# Tuning a nanobody against the antitoxin HigA

The target was HigA from Bacteroidales, the antitoxin of a toxin-antitoxin pair; the sequence used may cover just one domain. The binder was a 116-residue nanobody (VHH).

Target sequence: MNTQTRHFFDPAKLPAVYHPGETLYEKLQEMGMEVKEFATKISIPEEVIVSVIKGQGSITPKMAETFEMITKIPAYMWLRHQKSYDDFIARKKTSL

Starting nanobody: EVQLVESGGGLVQAGGSLRLFCAASGFPVRYYTMAWLRQAPGKRREWVALINSAGVTNYADSVKDRFTISRDNAKNTVSLQMNSLKPEDTAIYFCARVRRSLPDLWGQGTQVTVSS

Here is the predicted structure of the unmutated complex.
Amino acid sequence: MNTQTRHFFDPAKLPAVYHPGETLYEKLQEMGMEVKEFATKISIPEEVIVSVIKGQGSITPKMAETFEMITKIPAYMWLRHQKSYDDFIARKKTSL
Amino acid sequence: EVQLVESGGGLVQAGGSLRLFCAASGFPVRYYTMAWLRQAPGKRREWVALINSAGVTNYADSVKDRFTISRDNAKNTVSLQMNSLKPEDTAIYFCARVRRSLPDLWGQGTQVTVSS
């Protein structure tokens, strides 16, 4: 039941880039870590982390470094995802 | 346990409208990209609409301007309003939770049949 590869799905048709805060939330859930605990560990105000998780705030280079320390996802990957998302939003605004 | 349950499908005439609902339990929809997919008989399952955690939406070209995805975080539901329906919209429609690269959870689906 835990394999989903039998469904016909074409990944090349995926239309949008997630906000990287969704990945952060998913990773914290996997680690069993509450957002408040995470914010304390990296010395960033909880409300800033919550804004990222809600898709409102952006991941800065300083944040990306601290996210790597806890999540083990490299800082450059956080920043690339943020850039990709920002580019998607910019295109969406200009296209209609 | 995490679960998605779709509802609202049925038989409708071409040009008509239908609204689908998706009830999520076991996780909050507000933190995820949620999606509607569909699958016609013998065809691949395809994207229809999505709404990300920030409320930004995107649509397949074939349904753009006819379908609207929305989310109610308080009720933990996702909806799909379908207007100007065509026979080619006939399919089983699935609500899905999307993680980084793939839908990792979806329900049993709800049948939408559009007659000419």

The site combined an extended stretch near HigA's N-terminus, including F9 and P15, with a helical face bearing E22, Y25 and E26 and neighboring patches around K54 and I89. Both chains are numbered sequentially, with no antibody numbering scheme.

All structures and binding outcomes here were computed, not measured. Each step was applied to the best design up to that point, called the baseline, and compared with it. Substitutions always refer to the nanobody.

## 1. R99Y

R99Y made predicted binding weaker. In CDR3, the arginine had rested against HigA's E26, and with tyrosine the complex had no reliable pose. A stiff ring may have fitted less well than a long, flexible side chain.

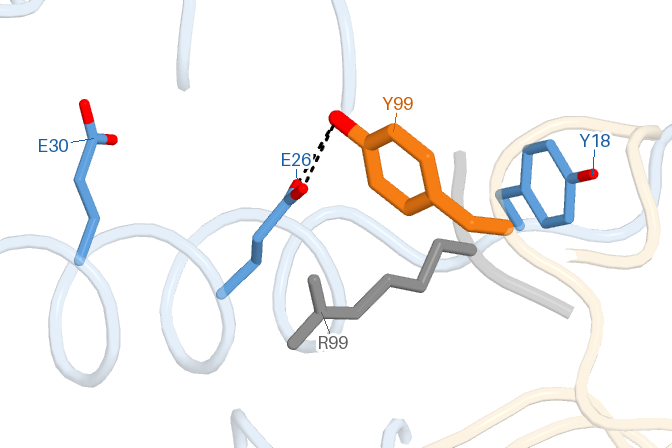
R99Y near HigA's Y18, E26 and E30, with the old side chain in gray, the new one in orange and target residues in blue. In every panel, a dashed line is a polar contact in that particular model; some don't hold up in repeat predictions, and the text doesn't count them.

## 2. Y31F + N58Q + R99M

The calculation disfavored Y31F + N58Q + R99M. Y31 in CDR1 had packed against the target's Y25 and I53, N58 in CDR2 had grazed its P15 and F88, and R99 had met its E26. The variant could not be placed with confidence, and the three substitutions could not be judged separately.

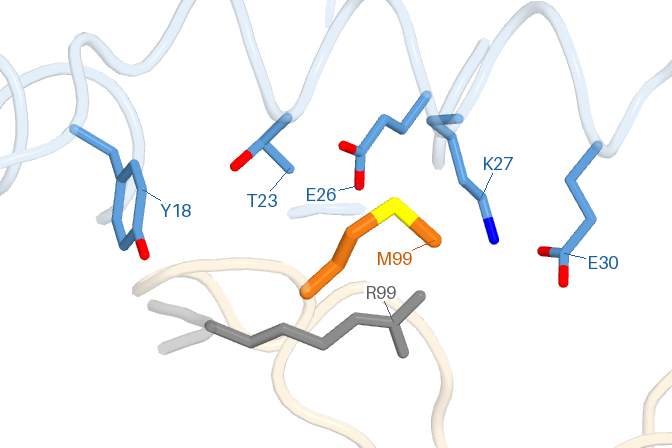
R99M with target residues Y18, T23, E26, K27 and E30.

## 3. L50F

With L50F, the modelled interaction got weaker. This CDR2 leucine had made a nonpolar contact with HigA's P15. Phenylalanine kept the hydrophobic character but gave no dependable pose, perhaps because the space was too tight for a ring.

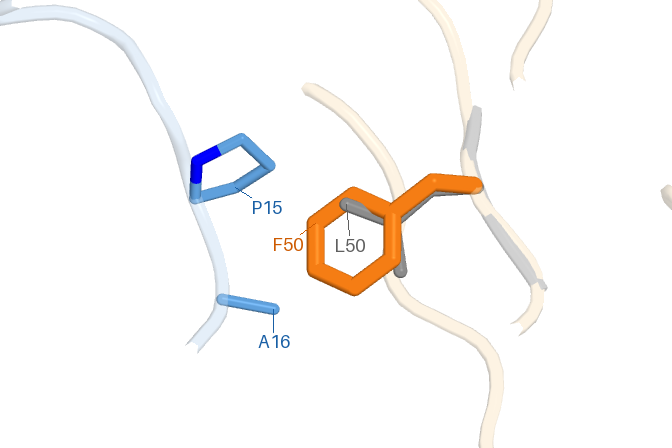
L50F laid onto the earlier pose, beside the target's P15 and A16.

## 4. R99W

R99W was computed to be unfavorable. Like tyrosine, tryptophan left the binding geometry uncertain. Both results suggested that the position next to HigA's E26 suited a bulky aromatic poorly, though both substitutions also removed a positive charge.

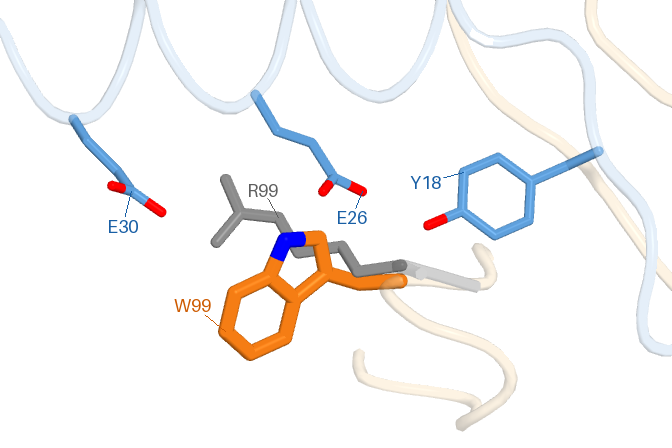
R99W alongside the target's Y18, E26 and E30.

## 5. Y31F + A54G + R100P

Predicted binding was weaker for Y31F + A54G + R100P. Besides Y31's packing, this altered A54 in CDR2, which lay on the target's G55, and R100 in CDR3, which only brushed its Y18 and E26. No trustworthy pose emerged. Y31F was shared with step 2, making it a suspect, but it was never tested alone.

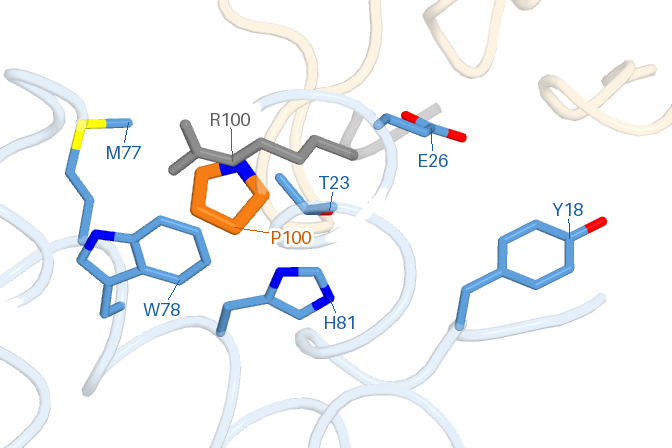
R100P with target residues Y18, T23, E26, M77, W78 and H81.

## 6. P103T

P103T left predicted binding about the same. The CDR3 proline had leaned on HigA's F9, whereas threonine made only glancing contact with its R6 and H7. The proline's packing was apparently dispensable, but with nothing gained, the starting design remained the baseline.

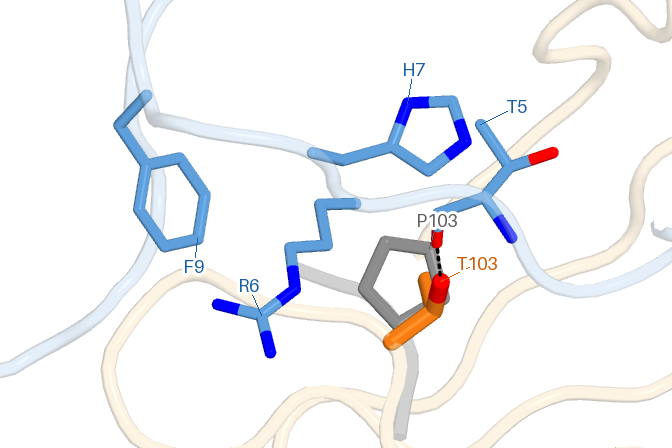
P103T near the target's T5, R6, H7 and F9.

## 7. S53H

S53H weakened the modelled interaction. S53 in CDR2 had sat against HigA's E22, hydrogen bonding to it through both backbone and side chain. With histidine, no convincing pose was found. A small hydroxyl can reach a carboxylate at close quarters, where an imidazole ring probably lacked room.

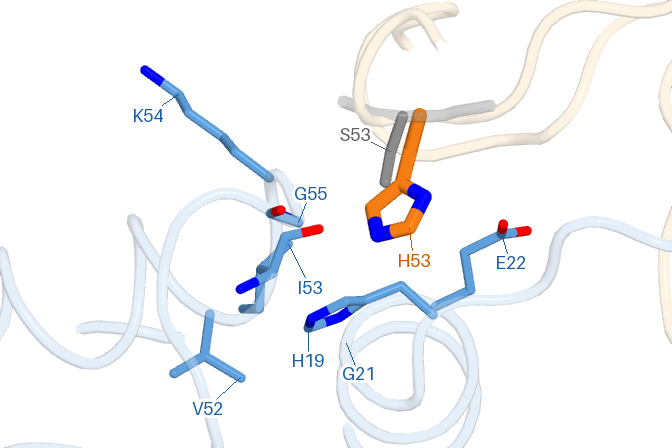
S53H among target residues including H19, E22, I53 and K54.

## 8. R30W + Y32N + A54L

The combination R30W + Y32N + A54L was disfavored by the calculation. It removed a like-charge pairing between R30 in CDR1 and the target's K54, but also took away the ring that Y32 laid on the target's Y25 and added bulk next to its G55. The pose became unreliable, and no single cause could be assigned.

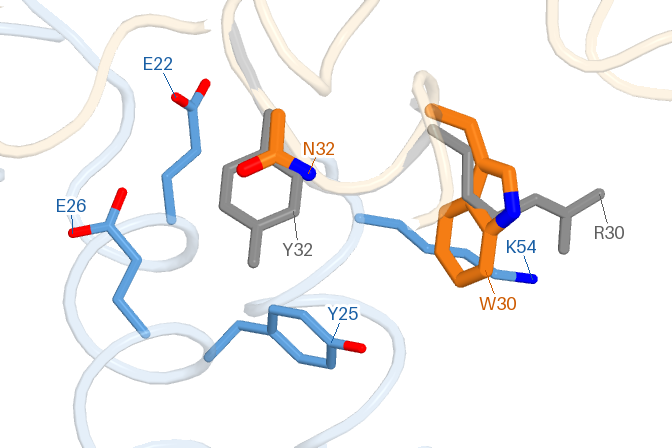
Y32N and R30W laid onto the earlier pose, with the target's E22, Y25, E26 and K54.

## 9. V98F

For V98F, predicted binding was weaker. This CDR3 valine had no consistent contact with HigA, and the variant had no well-defined pose, so the contacts did not explain the result. The larger side chain might have disturbed the loop itself.

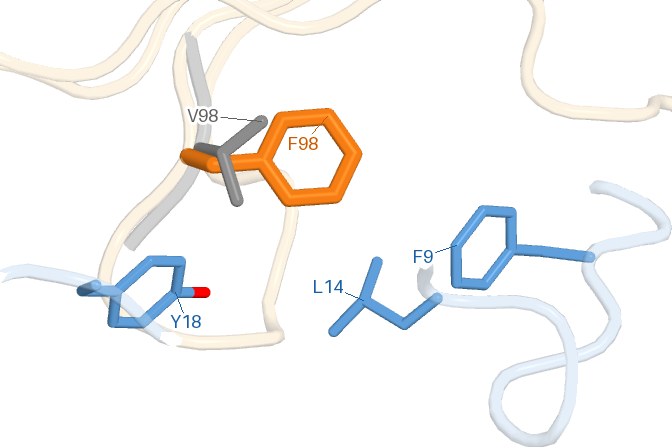
V98F laid onto the earlier pose, near the target's F9, L14 and Y18.

## 10. Y31L

Y31L was computed to be unfavorable. The tyrosine had covered HigA's Y25 and I53, and with leucine the nanobody could not be positioned reliably. Hydrophobicity alone seemed insufficient; the flat ring, its hydroxyl or both may have mattered.

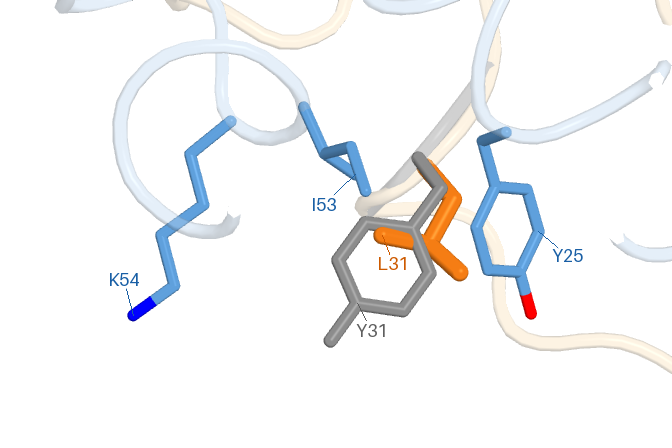
Y31L laid onto the earlier pose, facing the target's Y25, I53 and K54.

## 11. R30E + R99M + L102G

R30E + R99M + L102G made predicted binding much stronger. Where R30 had held a positive charge near HigA's K54, glutamate packed against that lysine and formed a salt bridge. M99 preserved the packing on the target's E26, while G102 in CDR3 gave up leucine's contact with its F9. The nanobody's S53 also gained packing on the target's K54 and a hydrogen bond to the backbone of its I53.

Turning repulsion into attraction was the most obvious explanation, although this step could not divide the credit. All three substitutions entered the baseline.

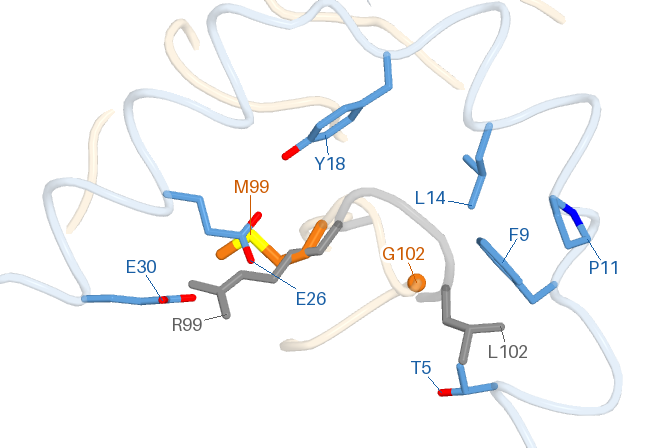
R99M and L102G with target residues including F9, L14, Y18 and E26.

## 12. R100P

On its own, R100P strengthened the modelled interaction and was carried forward. In this baseline the arginine had packed only on HigA's Y18; proline nestled against its Y18, E22, T23 and E26. The compact ring probably fitted that surface better and may have stiffened CDR3.

Elsewhere, the nanobody's Y32 gained a hydrogen bond to the target's Q29, L50 reached its A16, and N58 bonded to its P15 backbone. In exchange, N52 stopped packing on the target's V17, and A54 lost a backbone hydrogen bond with its K54. Step 5 had included the same proline, with different companions and a different baseline.

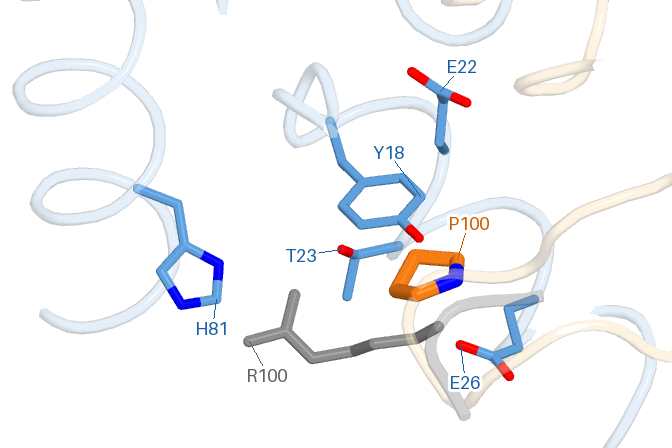
R100P with the target's Y18, E22, T23, E26 and H81.

## 13. S53Y

S53Y was strongly disfavored by the calculation. By now the serine hydrogen bonded to HigA's E22 and I53 backbone while packing on its E22 and K54. Tyrosine yielded no credible pose despite also carrying a hydroxyl. As with histidine, a ring was probably too large here.

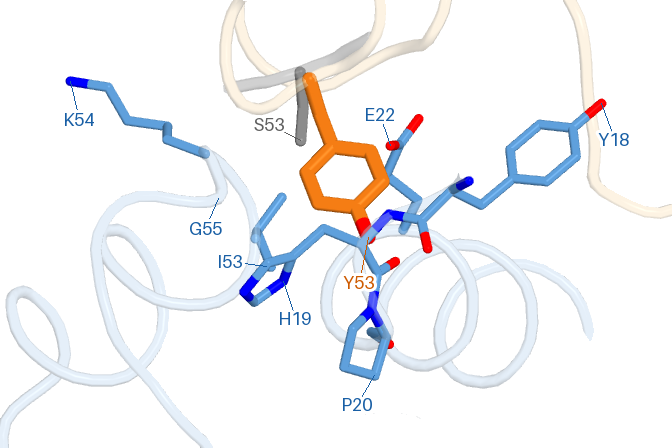
S53Y laid onto the earlier pose, among target residues including E22, I53, K54 and G55.

## 14. A54G

Predicted binding was essentially unchanged by A54G. Alanine's packing on HigA's G55 gave way to a backbone-to-backbone hydrogen bond with its K54. The exchange appeared roughly even, and the baseline kept alanine.

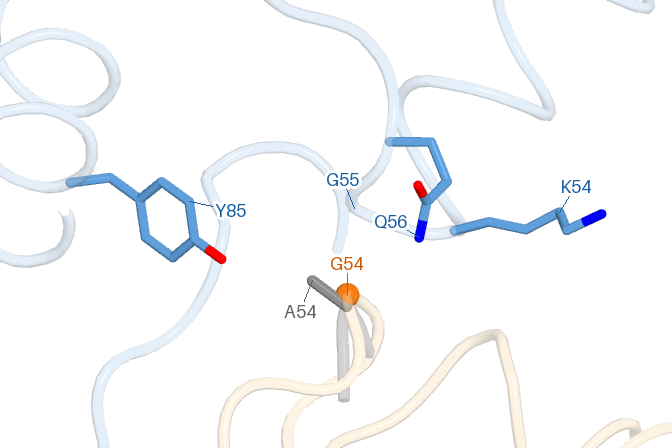
A54G near the target's K54, G55, Q56 and Y85.

## 15. N52I

The modelled interaction got weaker with N52I. This CDR2 asparagine had hydrogen bonded to the backbone of HigA's V17, which an isoleucine side chain cannot do. Isoleucine packed on the target's Y18 and Y85 instead, and the pose shifted. The nanobody's W47 and L50 lost contact with the target's P15, and M99 lost its backbone hydrogen bond to the target's Y18. The asparagine had likely helped hold this whole stretch in register.

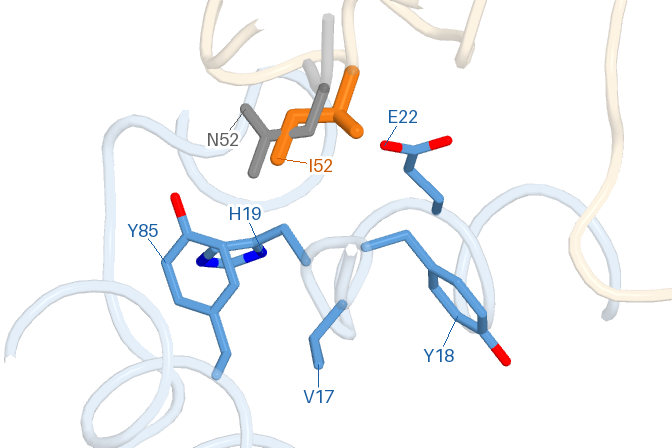
N52I with the target's V17, Y18, H19, E22 and Y85.

## 16. E30I + Y32H + T33V

E30I + Y32H + T33V left predicted binding far weaker. In CDR1, E30 had paired with HigA's K54, Y32 had packed on its Y25 and bonded to its Q29, and T33 had touched its Y18 and hydrogen bonded to its E22. The variant had no reliable pose. Isoleucine lacks the charge, histidine has less reach and valine lacks the hydroxyl, so any or all could have contributed.

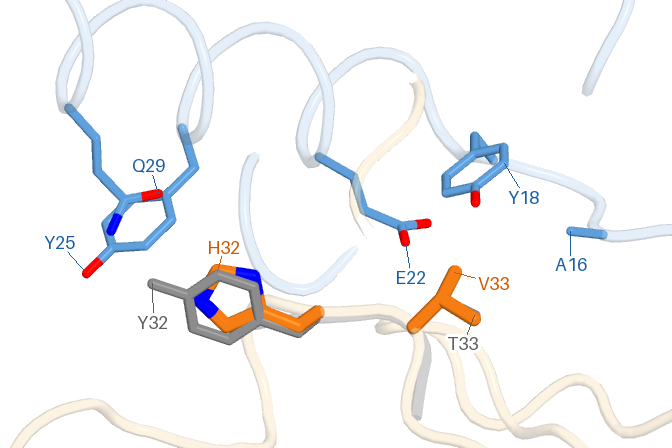
T33V and Y32H with the target's A16, Y18, E22, Y25 and Q29.

## 17. Y31S

Y31S was computed to be highly unfavorable. In this baseline the tyrosine lay against HigA's Y25, V50, I53 and K54. Serine, which gave no dependable pose, retained a hydroxyl but was presumably too small to cover that patch. Together with Y31L, this pointed to a need for tyrosine's size and shape.

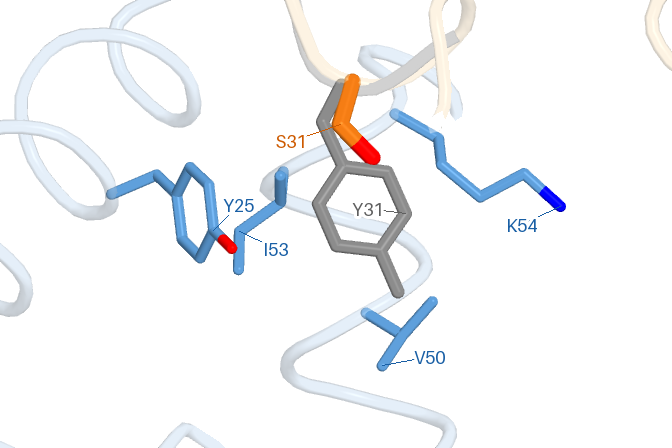
Y31S laid onto the earlier pose, beside the target's Y25, V50, I53 and K54.

## 18. N58Q

The calculation favored N58Q, which joined the baseline. Asparagine had hydrogen bonded to the backbone of HigA's P15. Glutamine kept that bond, added one to the backbone of its V17 and packed on its A16. The extra methylene probably let the amide reach farther along the exposed main chain, a benefit not apparent in the combination and earlier baseline of step 2.

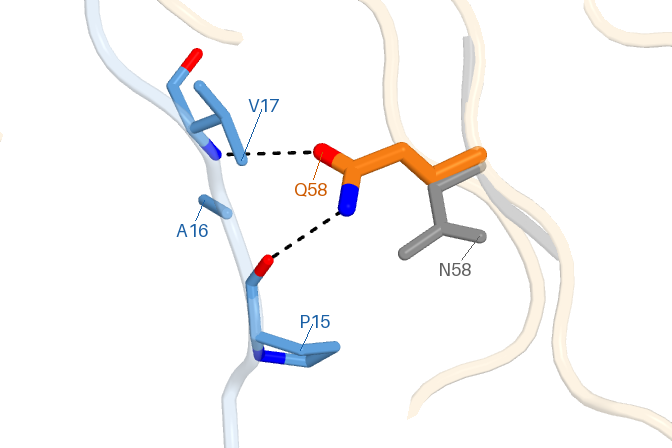
N58Q alongside the target's P15, A16 and V17.

## 19. E30S

With E30S, predicted binding was much weaker. The packing and salt bridge with HigA's K54 disappeared, serine found no lasting contact, and the pose shifted. Since serine is neutral, merely avoiding repulsion was apparently not enough. The result supported a direct role for the glutamate, which stayed.

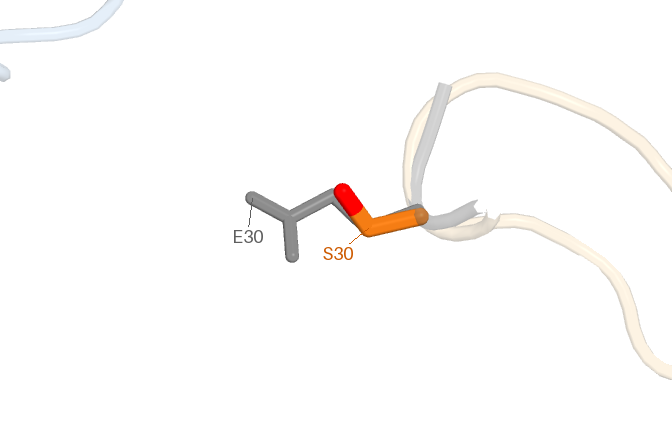
E30S with the old binder laid onto the new pose, where no target residue is close enough to be drawn.

## The final design

The best design came from step 18 and carried R30E + N58Q + R99M + R100P + L102G. Its predicted binding was much stronger than the starting nanobody's, and its interface was modelled with confidence.

Final sequence: EVQLVESGGGLVQAGGSLRLFCAASGFPVEYYTMAWLRQAPGKRREWVALINSAGVTQYADSVKDRFTISRDNAKNTVSLQMNSLKPEDTAIYFCARVMPSGPDLWGQGTQVTVSS

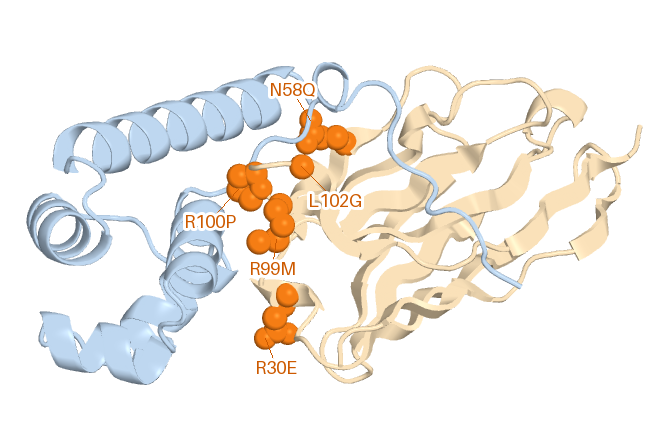
The whole final complex, with HigA in pale blue, the nanobody in pale orange and side chains that differ from the start as orange spheres.

## What this target wants from a binder

In CDR1, the predictions favored glutamate at 30 to pair with HigA's K54, and tyrosine at 31 to cover its Y25, V50 and I53. Y32 and T33 supplied hydrogen bonds to the target's Q29 and E22, though neither was changed alone.

In CDR2, they favored a small serine at 53 against the target's E22, and amides that bond to its P15 to V17 backbone: asparagine at 52 and the longer glutamine at 58. Leucine suited position 50, while 54 accepted alanine or glycine.

In CDR3, the calculation favored proline at 100, against the target's Y18, E22, T23 and E26. Flexible methionine was compatible with position 99, and packing on the target's F9 from 102 or 103 appeared optional. The nanobody's W47, V56 and T57 also lined the interface but went untested.

The predictions argued against aromatic rings at 50, 53, 98 and 99, shrinking Y31, replacing N52's amide with a hydrophobic branch, and leaving HigA's K54 without an acidic partner.